# A minibinder interface with the protein-export protein SecB

Target sequence, SecB: MAENENTQNTDAQAAQQEGQQQGPSFALQRIYLKDSSFESPKTPDVFRGQWAPRISFNLNTSNSKVSEGVYEVVLRLTIEAKQEDNVAFLCEVQQAGIFTCDGFNEADLERVLATVCPNILFPYARETVDALVTRGSFPAVMLAPVNFDAVYAQSKQQQQNGENGAAAQTQGAAN

Starting minibinder sequence, 63 residues: QSEEDLSLRERAKKRFEKEIEEAKRKGEKDKIFLNRFPEYVPDKNGNMKLVKEEIKMYTVKKQ

Predicted structure:
Amino acid sequence: MAENENTQNTDAQAAQQEGQQQGPSFALQRIYLKDSSFESPKTPDVFRGQWAPRISFNLNTSNSKVSEGVYEVVLRLTIEAKQEDNVAFLCEVQQAGIFTCDGFNEADLERVLATVCPNILFPYARETVDALVTRGSFPAVMLAPVNFDAVYAQSKQQQQNGENGAAAQTQGAAN
Amino acid sequence: QSEEDLSLRERAKKRFEKEIEEAKRKGEKDKIFLNRFPEYVPDKNGNMKLVKEEIKMYTVKKQ
């Protein structure tokens, strides 16, 4: 009876199909600016010199469970421009989105929240940073694209190799 | 040391660690934290060149 050979595999497949007949679902429900700030503490004197800043970035992502299968992901961009030892401006944007992430296993959920979601949010956050910076009468800072998949892969390697704290160097290849 | 004296990198690292500890204390599940610190300098043509980047990620798992 061929049904007996397939019974354990077919029963497992049938049980999985009855409980998990749909593949994972992903949807963007909402995108919003959660918070923003801009300050330029050395105006008006900051405008008197040549603009030759040192630019520092921090990019942070985090997520919170809103309800079962629904997550808020927040992408925070912080940019600081210094000339010599003086802060010319400090800008921070928290760009958020609400995402449906249902039917993912734990590893895929982690990856989606760390790559797909921030990738969707980043252009919005970048535009808001540029808008705030130019409203401060400074030249726009052209943020290089972020490869969240590469960042996530490097971070997973660091976790598997132990917590070395080693900095990953990524050449910012503009397209 | 007051936070006014800290660099952006130092402030961001302290904020990152604080947020992770709060998530652990609250018992949050599936919470992912990622920090990047790219540093750019102008080259001789004035184009901004990425010269260094530090990346840290932490995922809070349910106990």
């Amino acid at each position: 009876m061929a049904e007996n050979e397939n019974t354990q595999n077919t029963d497992a497949q049938a049980a999985q199909q009855e409980g998990q007949q749909q593949g994972p679902s992903f949807a963007l429900q909402r995108i919003y600016l959660k918070d923003s700030s801009f300050e330029s503490p050395k105006t008006p004197d900051v405008f008197r010199g040549q603009w030759a800043p040192r630019i520092s970035f921090n990019l942070n992502t985090s997520n919170s469970k809103v309800s079962e299968g629904v997550y808020e992901v927040v992408l925070r961009l912080t940019i600081e421009a210094k000339q010599e030892d003086n802060v010319a401006f400090l800008c921070e944007v928290q760009q958020a989105g609400i995402f449906t992430c249902d039917g993912f296993n734990e590893a895929d959920l982690e990856r989606v929240l760390a790559t797909v979601c921030p990738n969707i949010l980043f252009p919005y956050a970048r535009e808001t940073v540029d808008a705030l910076v130019t409203r401060g009468s400074f030249p726009a800072v052209m943020l290089a694209p972020v490869n969240f998949d590469a960042v996530y892969a490097q971070s997973k390697q660091q976790q598997q190799n132990g917590e070395n704290g080693a900095a990953a160097q990524t050449q910012g290849a503009a397209n | 040391q007051s936070e006014e004296d800290l660099s952006l990198r130092e402030r961001a690292k302290k904020r990152f660690e604080k947020e992770i500890e709060e998530a652990k204390r609250k018992g949050e599940k599936d919470k992912i934290f990622l920090n990047r610190f790219p540093e750019y300098v102008p080259d001789k043509n004035g184009n901004m060149k990425l010269v260094k980047e530090e990346i840290k990620m932490y995922t809070v798992k349910k106990q």

The site on SecB centres on a strand running from R54 to S64, which offers backbone hydrogen-bonding groups and the nonpolar side chains of I55, F57 and L59. Nearby helices contribute the hydrophobic L109, L113, F148 and V151 and the acidic E106 and E110, while neighbouring strands add R76, T78, E80 and E92.

All structures and binding effects described here, however reasonable they look, are computed rather than measured. Each mutant is built on the best design so far, called the baseline, and compared with it. Mutated positions always belong to the binder.

## The binder's strands and first helix

R to F at position 36, in the first strand, leaves predicted binding about the same. The starting design cannot be placed reliably on SecB, so there are no earlier contacts to compare. In the mutant, binder F36 forms hydrogen bonds through its backbone with target N58 and L59, and rests against target L59 and V151. An aromatic ring suits these nonpolar neighbours, but the contacts bring no overall advantage and the mutation is not kept.

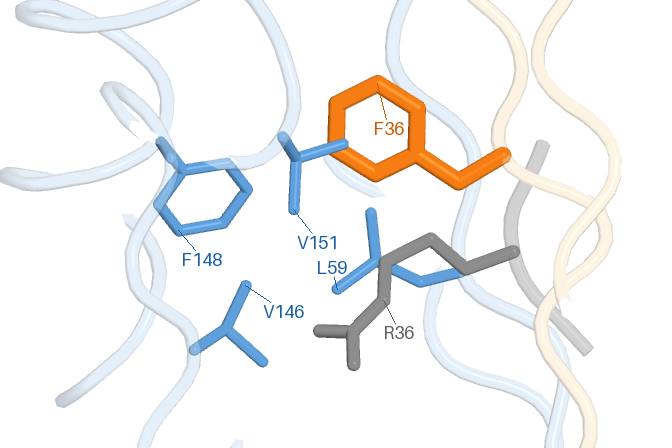
R to F at binder position 36, with the old side chain in gray, the new one in orange and target L59, V146, F148 and V151 in blue. Each close-up shows one of several predicted models, with close polar atoms joined by dashes; a bond that most other predictions lack is treated as absent in the text.

In the second strand, T to V at position 59 makes no appreciable difference in silico. Valine replaces a hydroxyl with a methyl group while keeping the branched shape that strands favor. The binder's placement remains uncertain.

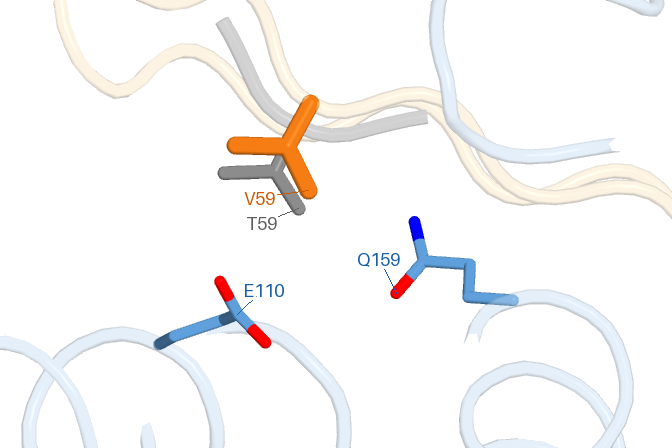
T to V at binder position 59, shown with target E110 and Q159.

I to V at position 32 is also predicted to be neutral. It shortens a first-strand side chain by one carbon, and neither version yields a dependable model of the complex.

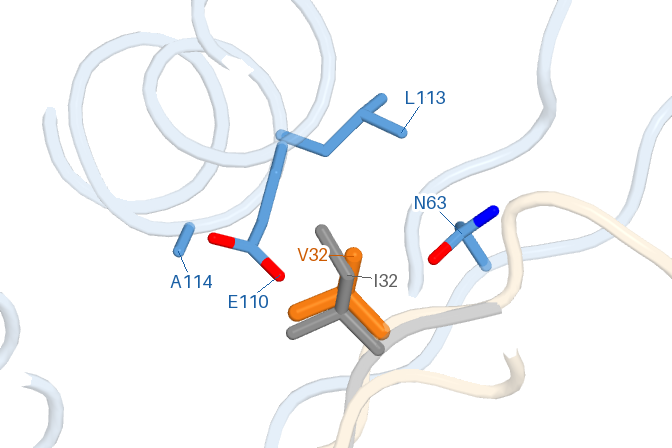
I to V at binder position 32, with target N63, E110, L113 and A114.

With Y to W at position 58, predicted binding stays level with the baseline. The larger ring, on the second strand, finds no lasting contact with SecB, which may be why its extra surface adds nothing.

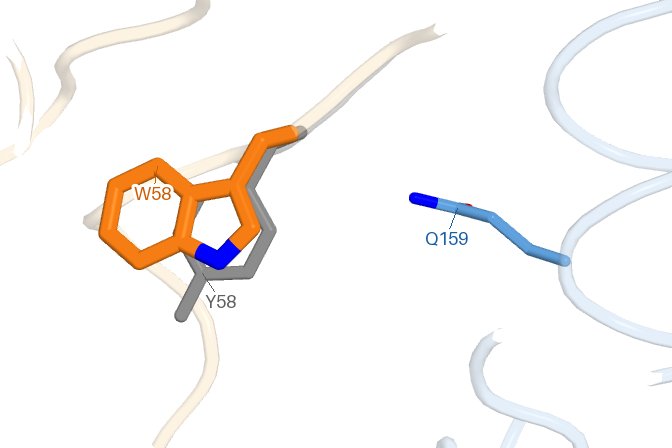
Y to W at binder position 58, shown with target Q159.

L to H at position 8, in the first helix, gives neither a predicted gain nor a loss. A nonpolar side chain becomes a polar ring, but both complexes are too uncertain for contacts to be assigned.

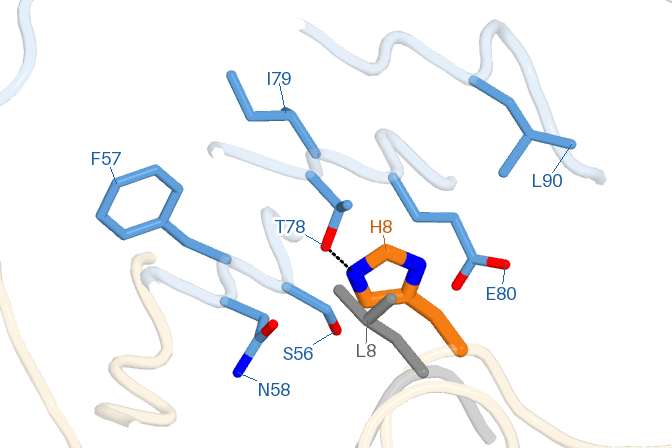
L to H at binder position 8, with target residues including S56, N58, T78 and E80.

The mutant carrying E to Y at position 54 performs much like the baseline in silico. Trading a negative charge on the second strand for an aromatic ring does not settle where the binder sits.

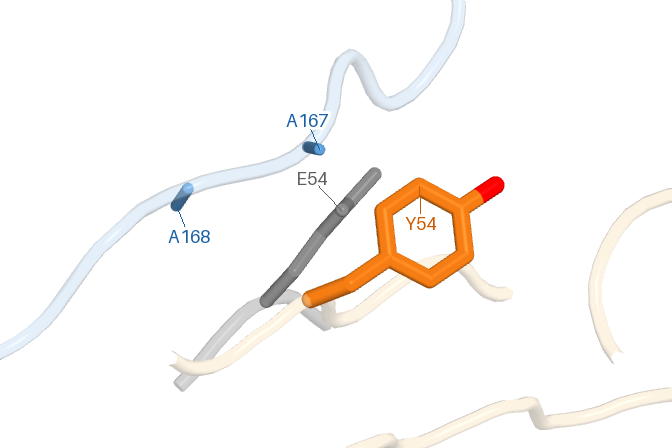
E to Y at binder position 54, with target A167 and A168.

Combining D to G at position 30 with I to V at position 32 leaves predicted binding essentially unchanged. The pair removes a charge and some bulk from the first strand, and glycine allows more backbone freedom. No reliable arrangement emerges.

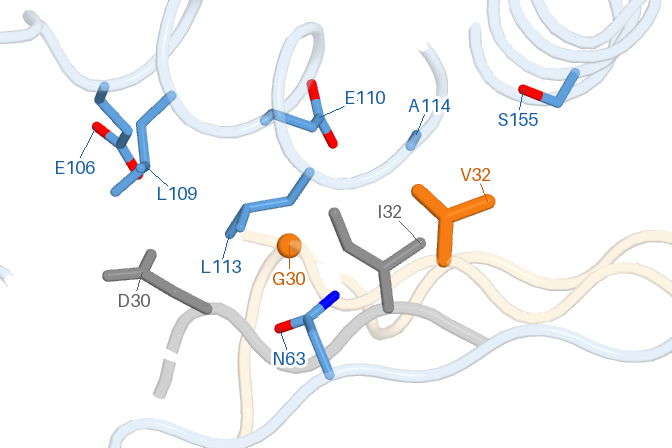
D to G at binder position 30 and I to V at position 32, with target residues including N63, E106, L109, E110 and L113.

V to D at position 41 has little predicted effect. It puts a carboxylate in place of a nonpolar group further along the first strand, again without defining an interface. The starting design is still the baseline.

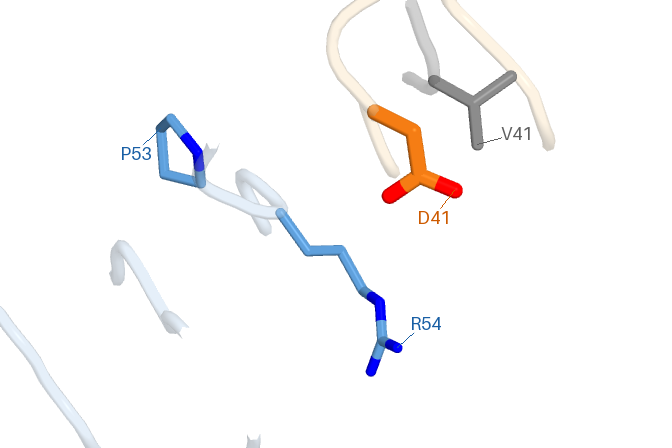
V to D at binder position 41, shown with target P53 and R54.

K to E at position 56 is predicted to boost binding, and this mutant becomes the baseline. The binder can now be placed, with its first strand paired along the SecB strand. Binder E56, on the second strand, has no persistent partner on the target, so direct contacts do not explain the gain. One possibility is that removing a positive charge changes the binder's own strand pairing or its longer-range electrostatics.

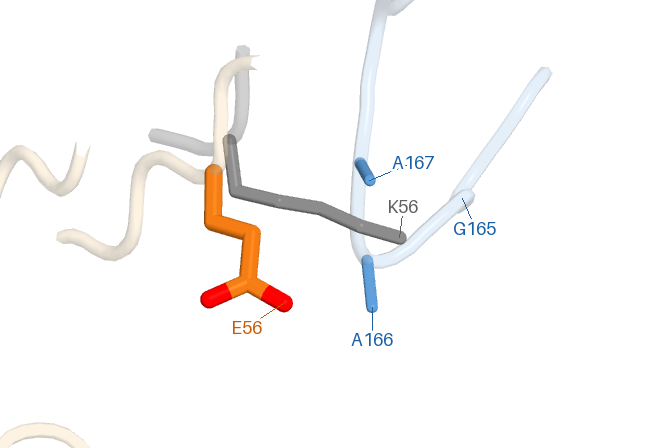
K to E at binder position 56, with target G165, A166 and A167.

## Around target F57, N58 and L59

R to K at position 36 underperforms the baseline in silico and is set aside. Both residues make backbone hydrogen bonds with target N58 and L59 and lie against target L59 and V151, but the shorter lysine loses arginine's contact with target F148. The binder also shifts. Its L34 reaches target F148, its P38 forms a backbone hydrogen bond with target F57, and its E39 makes a salt bridge with target R54, while its Y40 leaves target F57 and L143. Since the charge is conserved, side-chain shape and the rearrangement are the likelier causes. New contacts do not necessarily make up for those they displace.

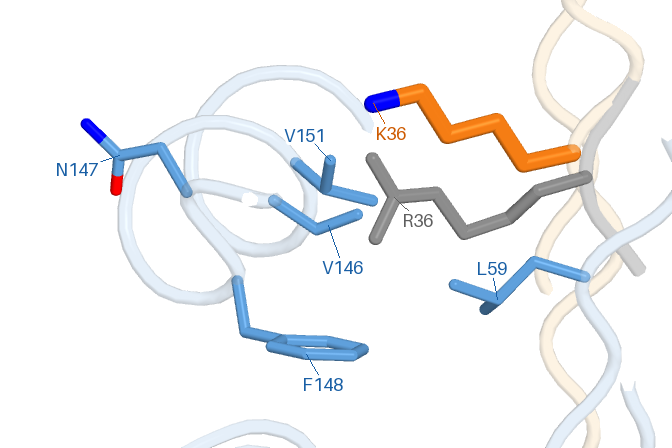
R to K at binder position 36, with target L59, V146, N147, F148 and V151.

Predicted binding is weaker with A to L at position 12. In the baseline, this alanine in the binder's first helix sits against target N58, whereas the leucine mutant has no dependable placement. The space between helix and target may be too tight for a larger side chain, and alanine is retained.

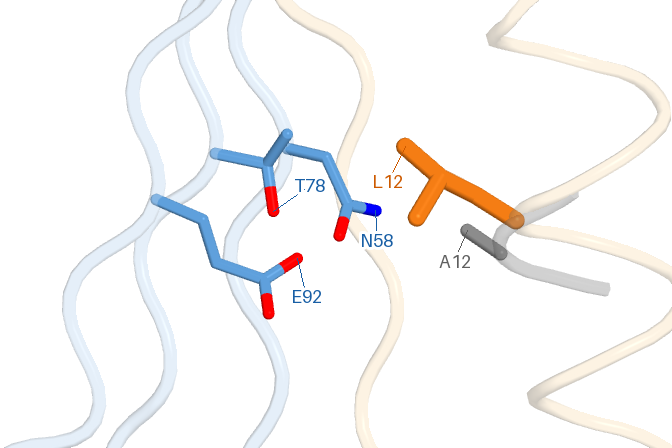
A to L at binder position 12, shown with target N58, T78 and E92.

Y to I at position 40, together with E to Q at position 53, produces a large predicted loss. Baseline Y40 lies against target F57, L143 and A144 and forms a hydrogen bond with the A144 backbone, while binder E53 only grazes target V151. The double mutant can no longer be positioned with confidence. Isoleucine lacks tyrosine's reach and hydroxyl, making position 40 a plausible cause, but the effects of the mutations cannot be separated. Neither is kept.

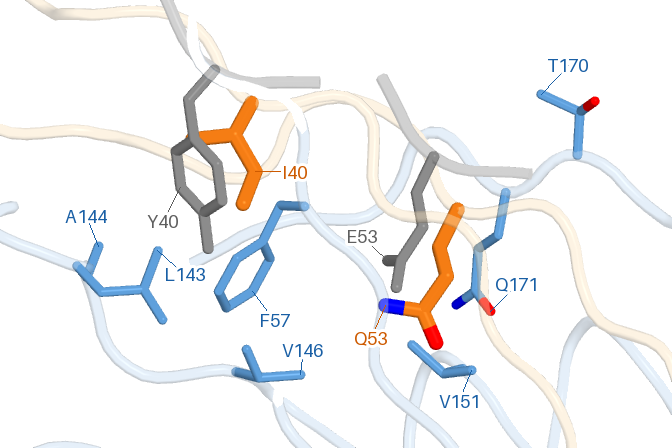
Y to I at binder position 40 and E to Q at position 53, with target residues including F57, L143, A144 and V151.

E to Q at position 56 leaves predicted binding about where it was. Like glutamate, glutamine makes no sustained contact with SecB. That a neutral amide serves about equally well suggests the earlier gain owes more to losing lysine than to acquiring a negative charge. The baseline keeps E56.

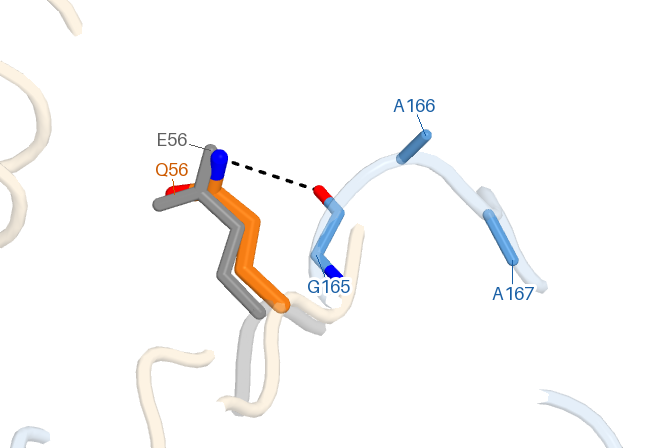
E to Q at binder position 56, with target G165, A166 and A167.

P to Q at position 38 gives a large predicted gain and is carried forward. The proline rests against target F57, and glutamine keeps that contact while adding a hydrogen bond between its own backbone and that of F57. Proline can accept a backbone hydrogen bond, but it has no amide hydrogen to donate and its ring restricts strand geometry. The benefit therefore probably comes from more regular strand pairing, and may not be specific to glutamine.

The binder shifts as well. Its N35 gains a hydrogen bond to target N60, its R36 now lies against target V146, and its F37 moves from target N58 to S56. The salt bridge from binder R15 to target E92 is lost, as is the contact between binder Y40 and target L143, so neither appears indispensable.

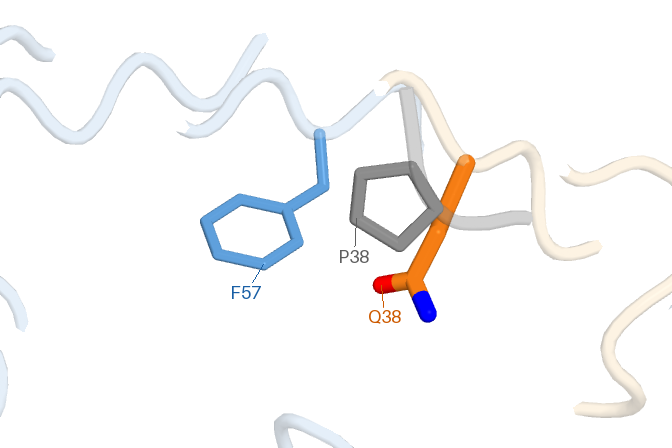
P to Q at binder position 38, shown with target F57.

On this baseline, R to Y at position 36 is neutral in silico. Tyrosine preserves the backbone hydrogen bonds to target N58 and L59 and the contact with target V146, and also settles against target F57 and L59. Elsewhere, binder E39 gains a hydrogen bond to target S56 and binder Y58 parts from target G165. As with phenylalanine here, plausible aromatic packing brings no net predicted benefit, and the mutation is not adopted.

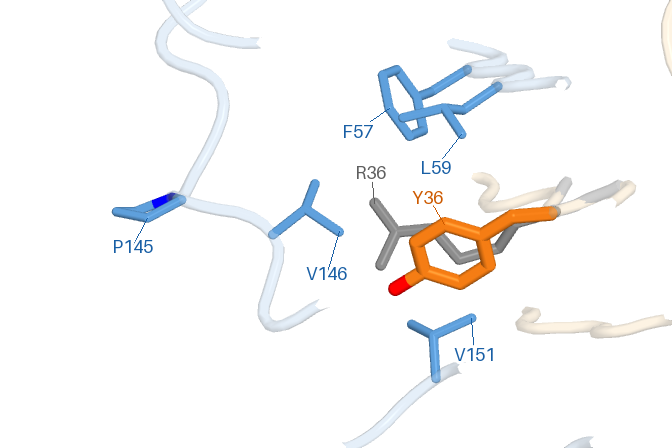
R to Y at binder position 36, with target F57, L59, P145, V146 and V151.

The mutant with R to L at position 36 and Y to K at position 58 outperforms the baseline in silico and replaces it. Binder L36 keeps the backbone hydrogen bonds to target N58 and L59, and exchanges arginine's contact with target V146 for packing against target F57 and L59. Binder Y58 touches target G165 and A166, whereas K58 has no regular partner. Nearby, binder K61 gains a salt bridge with target E110 as binder T59 loses its hydrogen bond to that residue. Leucine may fit the nonpolar patch well, and the new lysine may suit the acidic surroundings, but neither mutation is tested alone and the gain belongs to the pair.

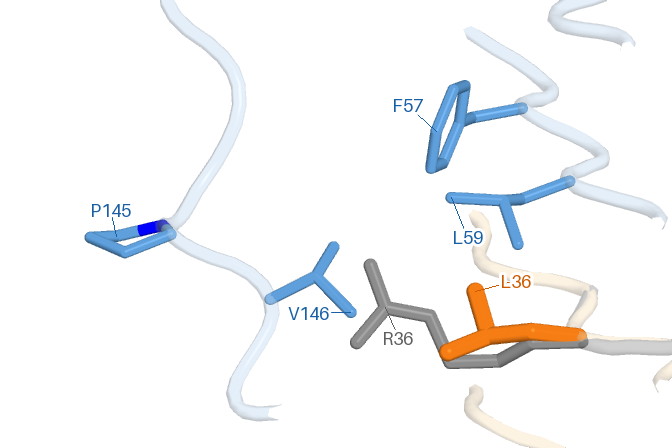
R to L at binder position 36, with target F57, L59, P145 and V146.

## The flanks of the target strand, near S62 and R54

F to V at position 33 with V to W at position 41 leaves predicted binding much the same. Binder F33 lies against target S62, while the smaller valine only brushes target N60, T61 and S62. At position 41, tryptophan contacts target R54 just as valine does. Binder T59 regains its hydrogen bond to target E110, but binder N35 loses its bond to target N60, and binder L36 and E39 no longer pack against target F57 and R54, respectively. The mutations could each be neutral or could offset one another, and the baseline is unchanged.

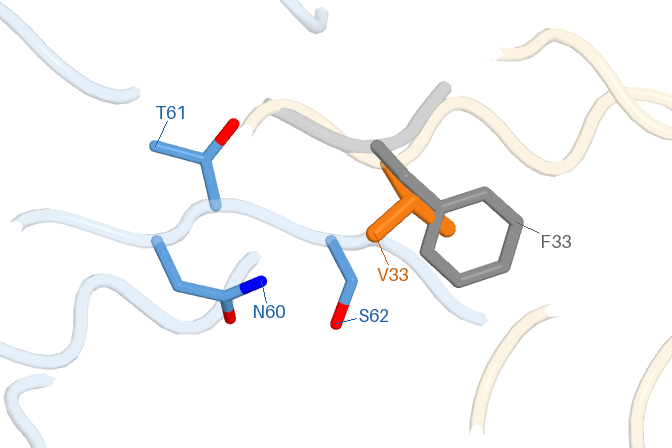
F to V at binder position 33, shown with target N60, T61 and S62.

F to H at position 33 is predicted to diminish binding. Phenylalanine's packing against target S62 gives way to glancing contacts with target T61 and S62. Binder L36 trades target F57 for V146, binder N35 loses its hydrogen bond to target N60, and binder T59 gains one to target E110. The valine-containing mutant has similar contact losses without a penalty, so these alone do not explain the result. Histidine's greater polarity may suit this strand position poorly, although the accompanying tryptophan clouds the comparison with valine. Binder F33 stays.

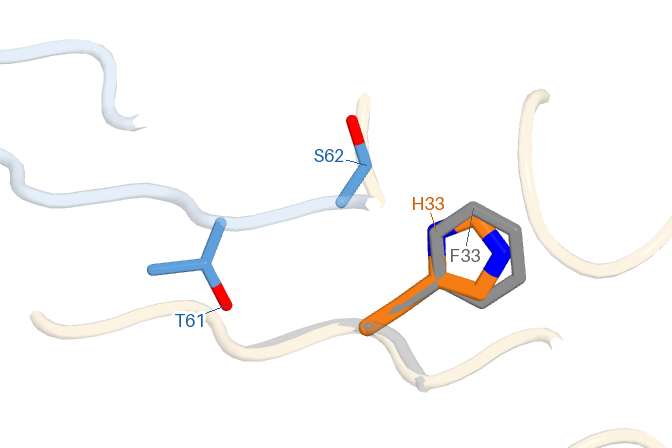
F to H at binder position 33, with target T61 and S62.

## The interface as a whole

The best design carries R to L at position 36, P to Q at position 38, K to E at position 56 and Y to K at position 58. Its predicted binding is far stronger than that of the starting design, and its interface is modelled with confidence.

Final sequence: QSEEDLSLRERAKKRFEKEIEEAKRKGEKDKIFLNLFQEYVPDKNGNMKLVKEEIEMKTVKKQ

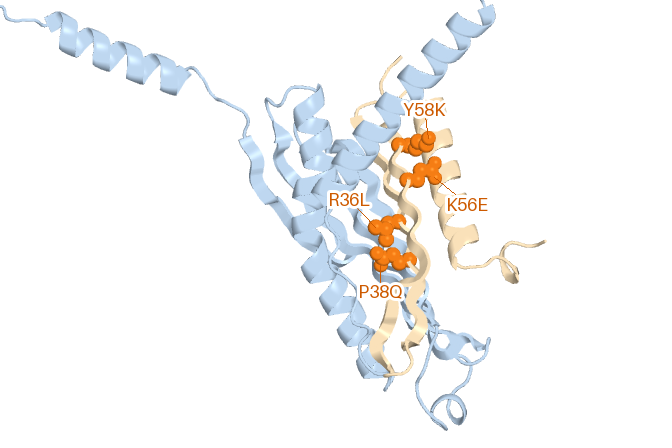
The final complex, with SecB in pale blue, the binder in pale orange and the side chains that differ from the start as orange spheres.

The predictions favor a binder that extends the SecB sheet. Binder L34, L36, Q38 and Y40 pair through their backbones with target T61, L59, F57 and I55, respectively, in an antiparallel register. These positions call for residues that adopt strand geometry readily, most clearly at position 38, where glutamine does far better than proline in silico.

Nonpolar side chains support this pairing in the model. Binder L34 and L36 cover the patch formed by target F57, L59, F148 and V151, binder Y40 meets target I55, and binder I32, I55 and M57 lie against the target helices. Binder F33 rests on target S62, and binder L8 and the small A12 bring the first helix against target N58. Complementary charges flank the site, with binder E39 meeting target R54 and binder K61 meeting target E106 and E110. Several of these roles, including the salt bridges, rest on modelled contacts alone and are untested by mutation.

The predictions also favor glutamate or glutamine at binder position 56, although neither holds a contact with SecB, and leucine at 36 in combination with lysine at 58. They argue against proline at 38, lysine at 36 or 56, a side chain as bulky as leucine at 12, histidine at 33, and isoleucine at 40 combined with glutamine at 53.